Design review of a minibinder against cyclic pyranopterin monophosphate synthase

The target was cyclic pyranopterin monophosphate synthase, an enzyme of molybdenum cofactor biosynthesis. The site was a helix with a nonpolar face and basic edges, flanked by a lysine-rich loop and a strand.

Target sequence: MAEAGLTHLNERGEAHIVDIGDKASTKRRAVAQARVIAQPATVTAILGGSLKKGDALAVARIAGIMAAKKTSELIPLCHPIPLTKVSVEISAESDTTIRIEATAETTGQTGVEMEALVAASTAALTLYDMAKAIDRAIVVTDICVLEKSGGKSGDFTRTP

Starting binder, 87 residues: GEEDEDFFEYIYNKLLRLLDLLDDAESEEALEEVEKAAEESLKEVEKRAKELLENAGDEETEEGFEDFRKVLENLLEKARERRRERQ

Co-folded model of the target and the binder:
């Protein structure tokens, strides 16, 4: 516990070594965001399900959820976490922007913000992959944690 | 549960394969194979979803089955449409 507190931050941003020694098992929740920026016709095609490869929203949600469950295989310092909930919401934010919001939950000693980030990111990349034939300039952006709760360090909510 | 997660991974990999096969299909025979495989996968998803209902499954699991059904139904419709266009 004390040694973990000494390595909780660096000058380039927040980096926190996971310390699970004597932490209480609590409900842990995180919400992450991603945005997909594309031409209006591409956004319409993604949301309307008219892409050649099928229902982009359903495929992206599935891909995001499956990726969250495999986060420890993608992010080497993450331990496997038994998720009790993963959900991905995809919606139009504007004519050129699709917003993705992923929620991950567990009961345990470790937060799930990485799982939420991986879910949102992979859903965004899946939309890119399905639409790249009609829009090669798609941008995936604004990947970040929006909310995090249940940890000893207190809750986090991103301010606009 | 763990058995539901194993099924989701199984059907997800099968779905990804079917999407690729549909995209690559250039013959009536290939489209027919995609259609049949999609129909079989839909039956598997619906059977497992029915078992979930009988075992008091959770909301997240139900949403997962619904998404798989939507994608498989869309894939099946596209395969059928392409077959009709070739006739």
């Amino acid at each position: 516990m004390a040694e973990a507190g000494l390595t909780h931050l660096n000058e380039r941003g927040e980096a926190h070594i996971v310390d699970i020694g004597d932490k209480a098992s609590t409900k842990r929740r995180a919400v992450a965001q991603a945005r997909v920026i594309a031409q209006p016709a591409t956004v319409t095609a993604i949301l309307g399900g008219s892409l050649k490869k099928g229902d982009a929203l359903a495929v992206a949600r599935i891909a995001g959820i499956m990726a969250a469950k495999k986060t420890s295989e993608l992010i080497p310092l993450c331990h496997p976490i038994p998720l009790t909930k993963v959900s991905v919401e995809i919606s139009a934010e504007s004519d050129t922007t699709i917003r993705i919001e992923a929620t991950a939950e567990t009961t345990g000693q470790t937060g799930v913000e990485m799982e939420a980030l991986v879910a949102a990111s992979t859903a965004a990349l899946t939309l890119y992959d399905m639409a790249k034939a009609i829009d090669r300039a798609i941008v995936v952006t604004d990947i970040c944690v929006l909310e995090k709760s249940g940890g000893k360090s207190g809750d986090f909510t991103r301010t606009p | 549960g763990e058995e539901d997660e194993d099924f989701f991974e199984y059907i997800y990999n099968k779905l990804l394969r079917l999407l690729d096969l549909l995209d690559d299909a250039e013959s009536e025979e290939a489209l027919e194979e995609v259609e049949k495989a999609a129909e079989e996968s839909l039956k598997e998803v619906e059977k497992r979803a029915k078992e979930l209902l009988e075992n008091a499954g959770d909301e997240e699991t139900e949403e997962g089955f619904e998404d798989f059904r939507k994608v498989l139904e869309n894939l099946l419709e596209k395969a059928r449409e392409r077959r009709r266009e070739r006739q």

All structures and binding outcomes were computational estimates, and none was measured. At the start, binder E9, Y12, F68 and V71 covered target A58, V59, I62 and M66. Binder E5 and D67 formed salt bridges with target K69 and R61, respectively, and binder E60 met the strand. All changed positions below are the binder's.

1. The change was L to M at position 19, where leucine had grazed target K53 and V59. In the model, it seemed favorable to binding, and the variant became the running best. Methionine made no lasting contact, but binder K70 and K78 reached target A58 and K53, so the benefit may have been indirect.

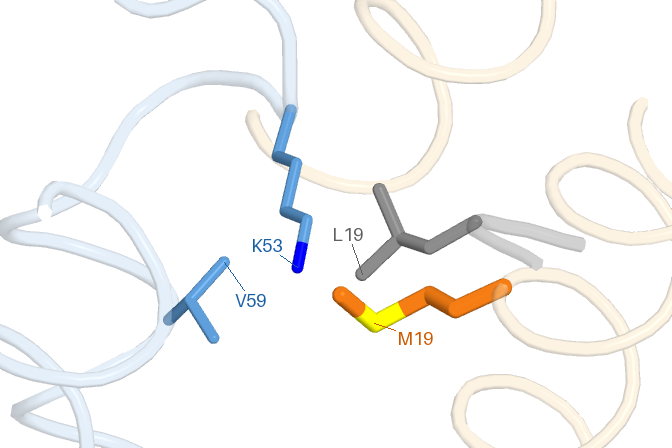
L to M at position 19 is shown with the old side chain gray, the new one orange, and target K53 and V59 blue. These views use one predicted model apiece and draw its polar contacts as dashes; the text counts only contacts that most of the models share.

2. This round combined L to K at position 15 with E to K at position 60. The leucine had brushed target I62, while the loop glutamate had touched target K85 and hydrogen-bonded to the target V86 backbone. Predicted binding trailed that of the running best by far. No reliable pose emerged. Added positive charge may have suited this basic site poorly, but neither change was isolated.

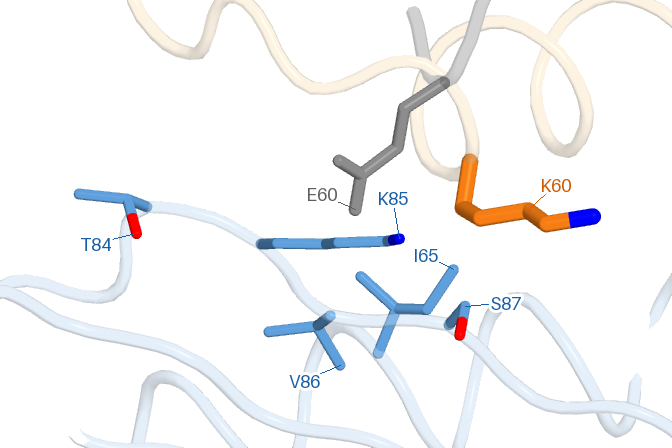
E to K at position 60 is shown with target I65, T84, K85, V86 and S87.

3. The changes were E to R at position 60, V to T at position 71 and K to I at position 78. The old residues had met the target's strand, its A58 and V59, and its K52 and K53, respectively. Together they seemed to leave predicted affinity lower. The binder could not be placed with confidence, so the cause stayed unclear.

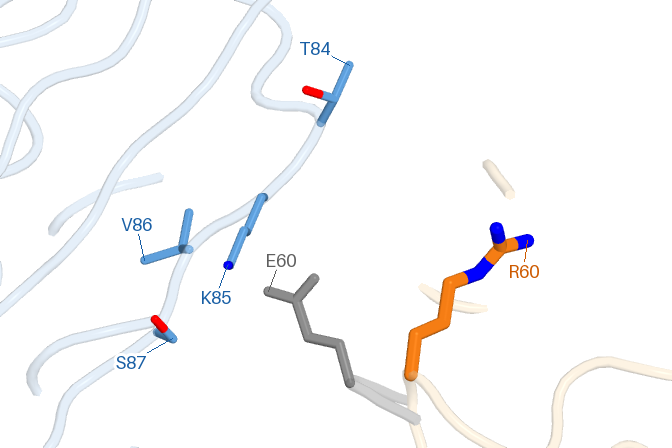
E to R at position 60 is overlaid on the earlier pose beside target T84 to S87.

4. This round made L to K at position 53, L to F at position 72 and N to S at position 74. Only the asparagine had a steady contact, with target G54. The set seemed favorable to modelled binding and was kept. Serine hydrogen-bonded to the target D55 backbone, a plausible but unisolated contribution.

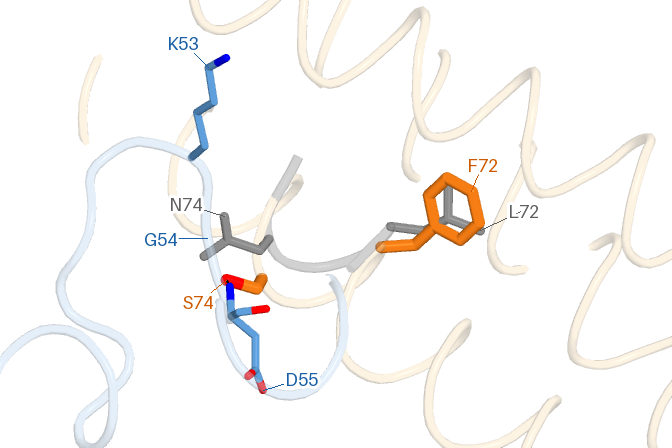
N to S at position 74 and L to F at position 72 appear with target K53, G54 and D55.

5. The change was F to L at position 68, in the third helix, where the ring had rested on target I62. Computed binding trailed that of the running best. Leucine still reached target I62 but probably covered it less fully, and the hydrogen bond from binder S74 disappeared.

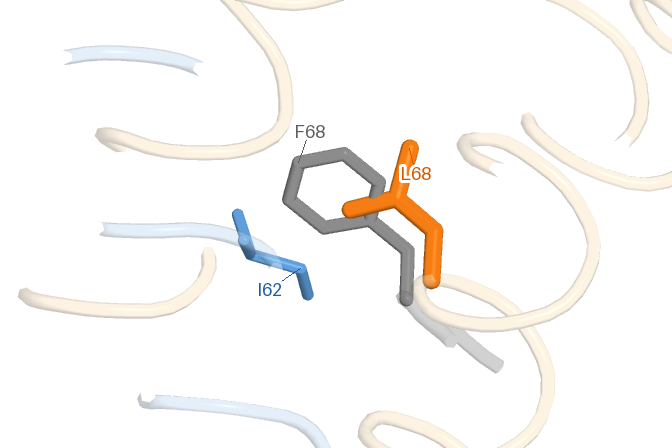
F to L at position 68 is shown with target I62.

6. Next came D to Y at position 23, whose first-helix aspartate had paired with target K52 and touched target K53. It appeared to leave predicted affinity lower. Tyrosine kept only the latter contact, suggesting that the salt bridge mattered.

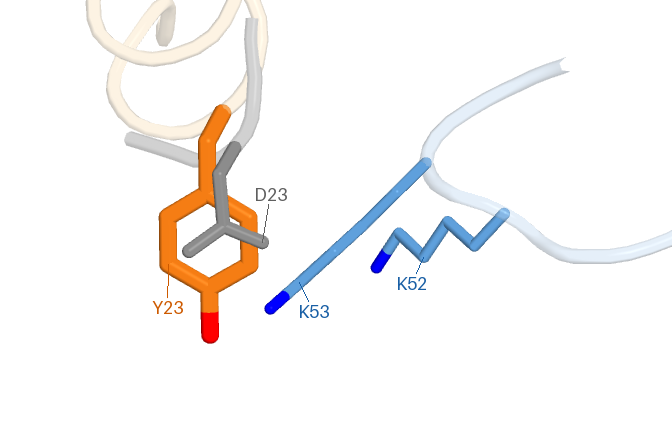
D to Y at position 23 is shown with target K52 and K53.

7. D to N at position 23 accompanied F to Q at position 68, altering the contacts with the target's loop lysines and its I62. The pair seemed unfavorable to modelled binding. Asparagine lost both lysines, while glutamine stayed on target I62. Either the missing charge or a polar amide against a nonpolar surface could have been responsible.

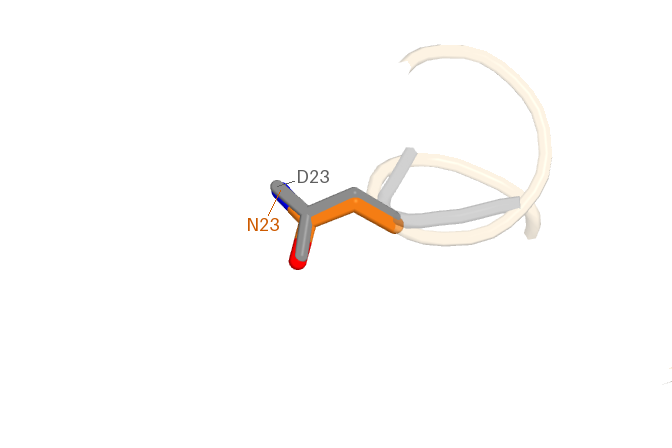
D to N at position 23 is shown with the old binder overlaid on the new pose.

8. The changes were F to L at position 7 and E to P at position 63, where neither residue had steadily touched the target. Predicted binding surpassed that of the running best, and both were kept. The pose shifted, with proline grazing target V86, binder F8 settling on target I62 and I65, and binder D6 pairing with target K69. Proline may have stiffened its loop, though either change could have driven the shift.

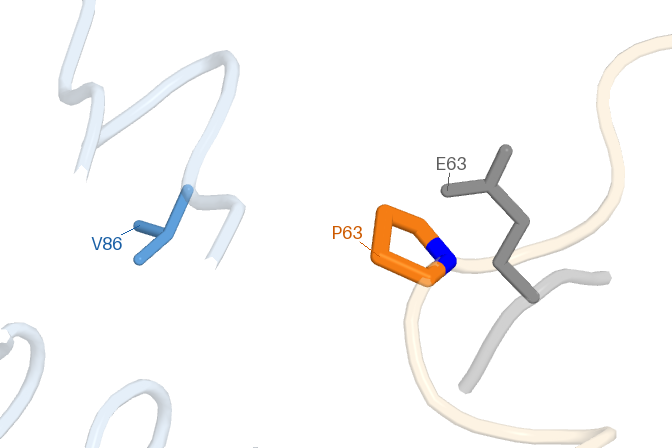
E to P at position 63 is shown with target V86.

9. The change was E to D at position 5, a loop residue by then without a steady partner. It seemed to leave computed affinity about where it was, and was not kept. The new aspartate took over the salt bridge to target K69 from binder D6, probably an even trade.

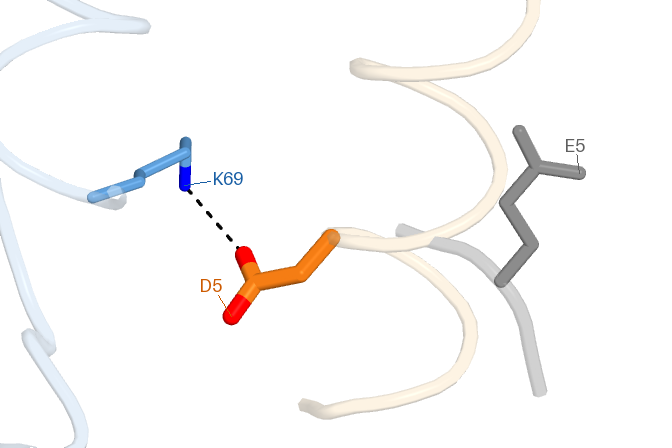
E to D at position 5 is overlaid in the new pose beside target K69.

10. This round paired E to K at position 9 with D to E at position 67. Binder E9 had touched target M66 and paired with target K70, while binder D67 had met target A58, R61 and I62. The changes seemed strongly unfavorable to predicted binding. In a shifted pose, lysine lost both contacts, while glutamate retained the bridge to target R61. Charge reversal was a plausible cause, though untested alone.

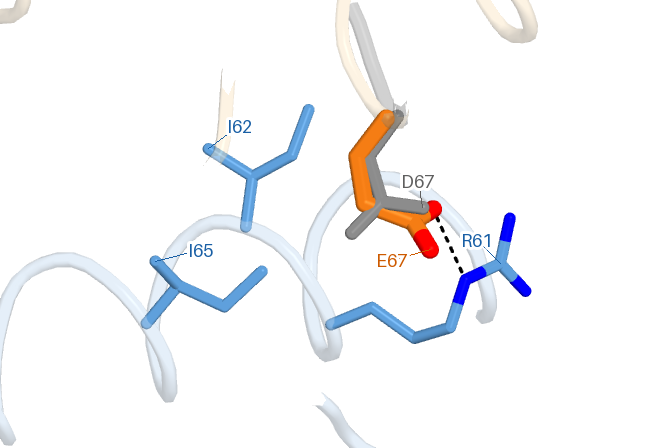
D to E at position 67 is overlaid in the new pose beside target R61, I62 and I65.

11. The changes were Y to F at position 12, P to M at position 63 and F to V at position 68. Both rings had lain on target I62, tyrosine also on target M66, and proline had grazed target V86. Modelled binding fell far behind the running best. The binder moved, yet positions 12 and 68 kept their partners, the former adding target A63, and methionine reached target S87. Lost bulk at position 68 may have contributed.

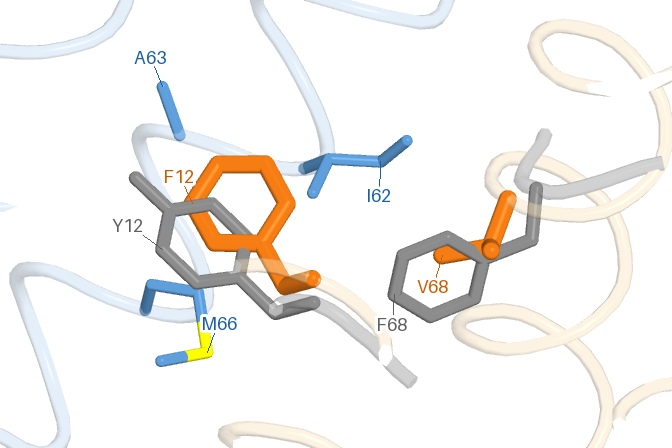
Y to F at position 12 and F to V at position 68 appear with target I62, A63 and M66.

12. Next came V to Q at position 71, where the third-helix valine had sat against target A58 and V59. It seemed to leave expected affinity lower. Glutamine hydrogen-bonded to the backbone of target K53 and D55 but lost target A58, suggesting that compact nonpolar packing was worth more here.

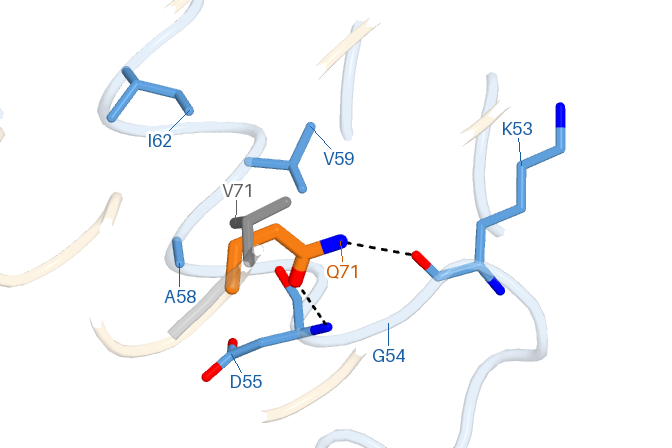
V to Q at position 71 is shown with target K53, D55, A58 and V59.

13. E to H at position 60 accompanied K to R at position 78. The glutamate no longer had a steady contact, and the lysine only skimmed target K52. The pair seemed inconsequential for predicted binding and was not kept. Histidine stayed unengaged and arginine skimmed target K53, consistent with peripheral roles.

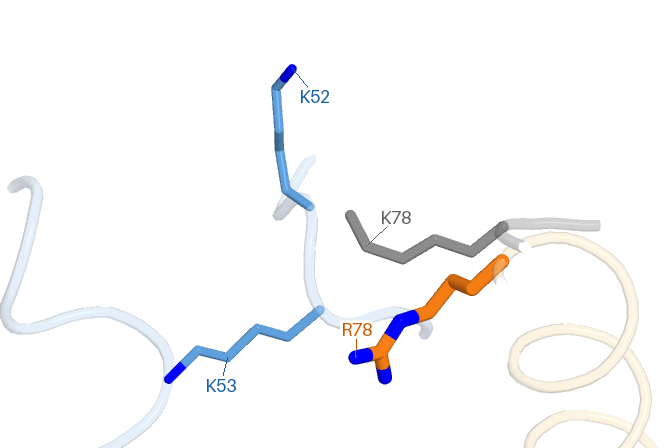
K to R at position 78 is shown with target K52 and K53.

14. This round repeated E to H at position 60 and K to R at position 78, adding F to V at position 68, whose ring had covered target I62. Computed binding trailed the running best by a wide margin. Valine lost that contact and the pose shifted. Comparison with round 13 pointed to removal of the ring as the cause.

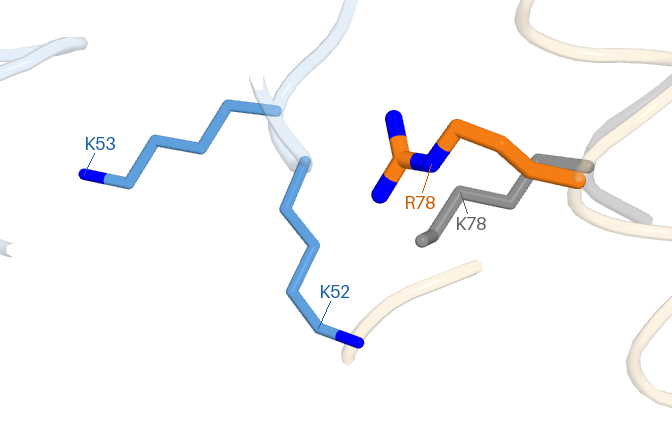
K to R at position 78 appears beside target K52 and K53.

15. The changes were E to D at position 5 and E to H at position 60, both at loop residues lacking steady contacts. They appeared to leave predicted affinity much as it was, and were set aside. Binder D5 again replaced D6 opposite target K69, apparently an equivalent pairing, and histidine found no partner.

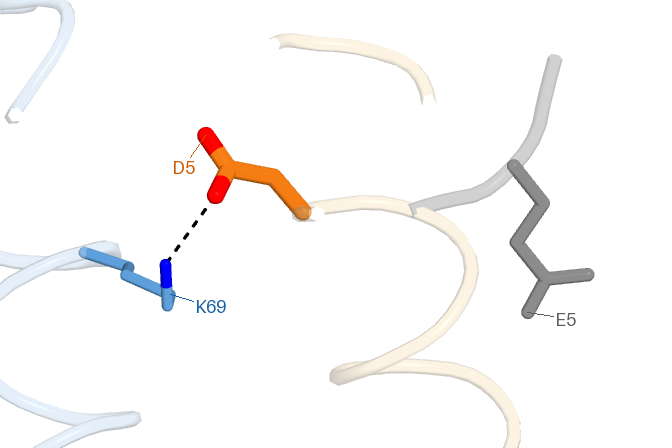
E to D at position 5 is overlaid in the new pose with target K69.

16. The change was Y to I at position 12, where the first-helix tyrosine had spanned target I62 and M66. It seemed unfavorable to modelled binding. Isoleucine kept both partners, but the pose moved and binder F8 left target I62 and I65. The larger ring may have helped seat the helix.

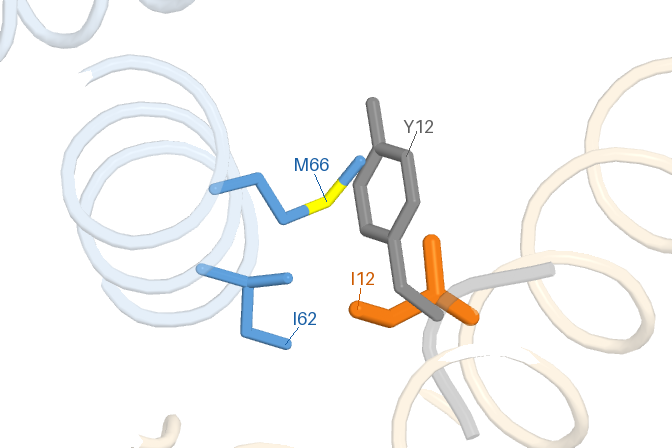
Y to I at position 12 is shown with target I62 and M66.

17. G to S at position 1 accompanied K to R at position 78. The glycine had no steady contact, and the lysine had brushed target K52. Predicted binding trailed that of the running best. Serine stayed free, arginine hydrogen-bonded to the backbone of target L51 and K52, and binder D6 lost target K69. These contacts did not clearly explain the result.

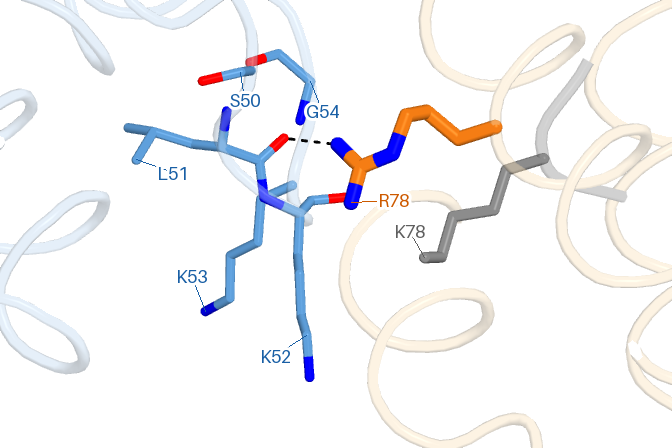
K to R at position 78 is shown with target S50 to G54.

18. The change was D to Y at position 67, whose third-helix aspartate had paired with target R61 and touched target A58 and I62. It seemed to leave predicted affinity higher, and was kept. Tyrosine lay across target R61, I65 and S87, and in the shifted pose binder Y12, M19 and P63 gained target A63, V59 and K69, respectively. A ring reaching from the target's helix to its strand probably outweighed the lost salt bridge.

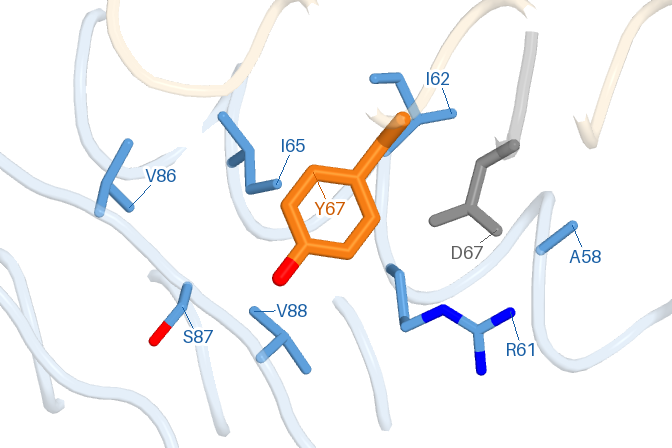
D to Y at position 67 is shown with target A58, R61, I62, I65 and S87.

The round 18 design was the overall best, carrying the changes from rounds 1, 4, 8 and 18. Its interface was modelled with confidence, and its predicted binding was far better than at the start.

Final binder: GEEDEDLFEYIYNKLLRLMDLLDDAESEEALEEVEKAAEESLKEVEKRAKELKENAGDEETEPGFEYFRKVFESLLEKARERRRERQ

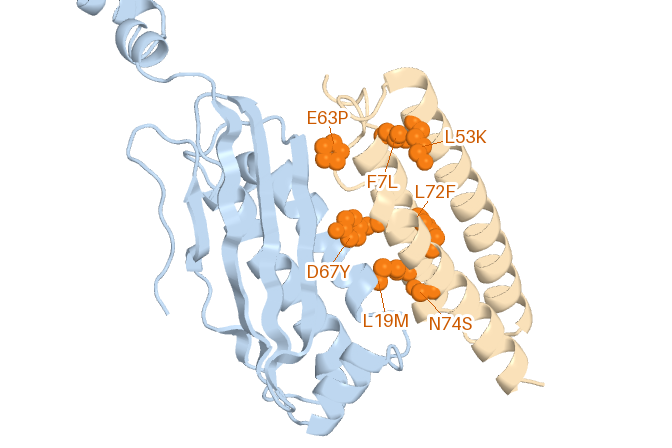
The final complex is shown with the target pale blue, the binder pale orange and the changed side chains as orange spheres.

The predictions favored aromatic cover of the target helix around I62, I65 and M66, supplied by binder F8, Y12, Y67 and F68, with a compact nonpolar V71 against target A58 and V59. Single changes supported this at positions 12, 67, 68 and 71. They also favored acids near the target's lysines, with binder E9 and E62 ending opposite target K70 and K69. Aspartate was preferred at position 23 when tested, although its bridge was absent from the final pose. Beside target R61, however, tyrosine did better than an acid. The models argued against shrinking the rings at positions 12 and 68 or making position 71 polar and, from combined changes only, against lysine at positions 9 and 15 or lysine or arginine at position 60.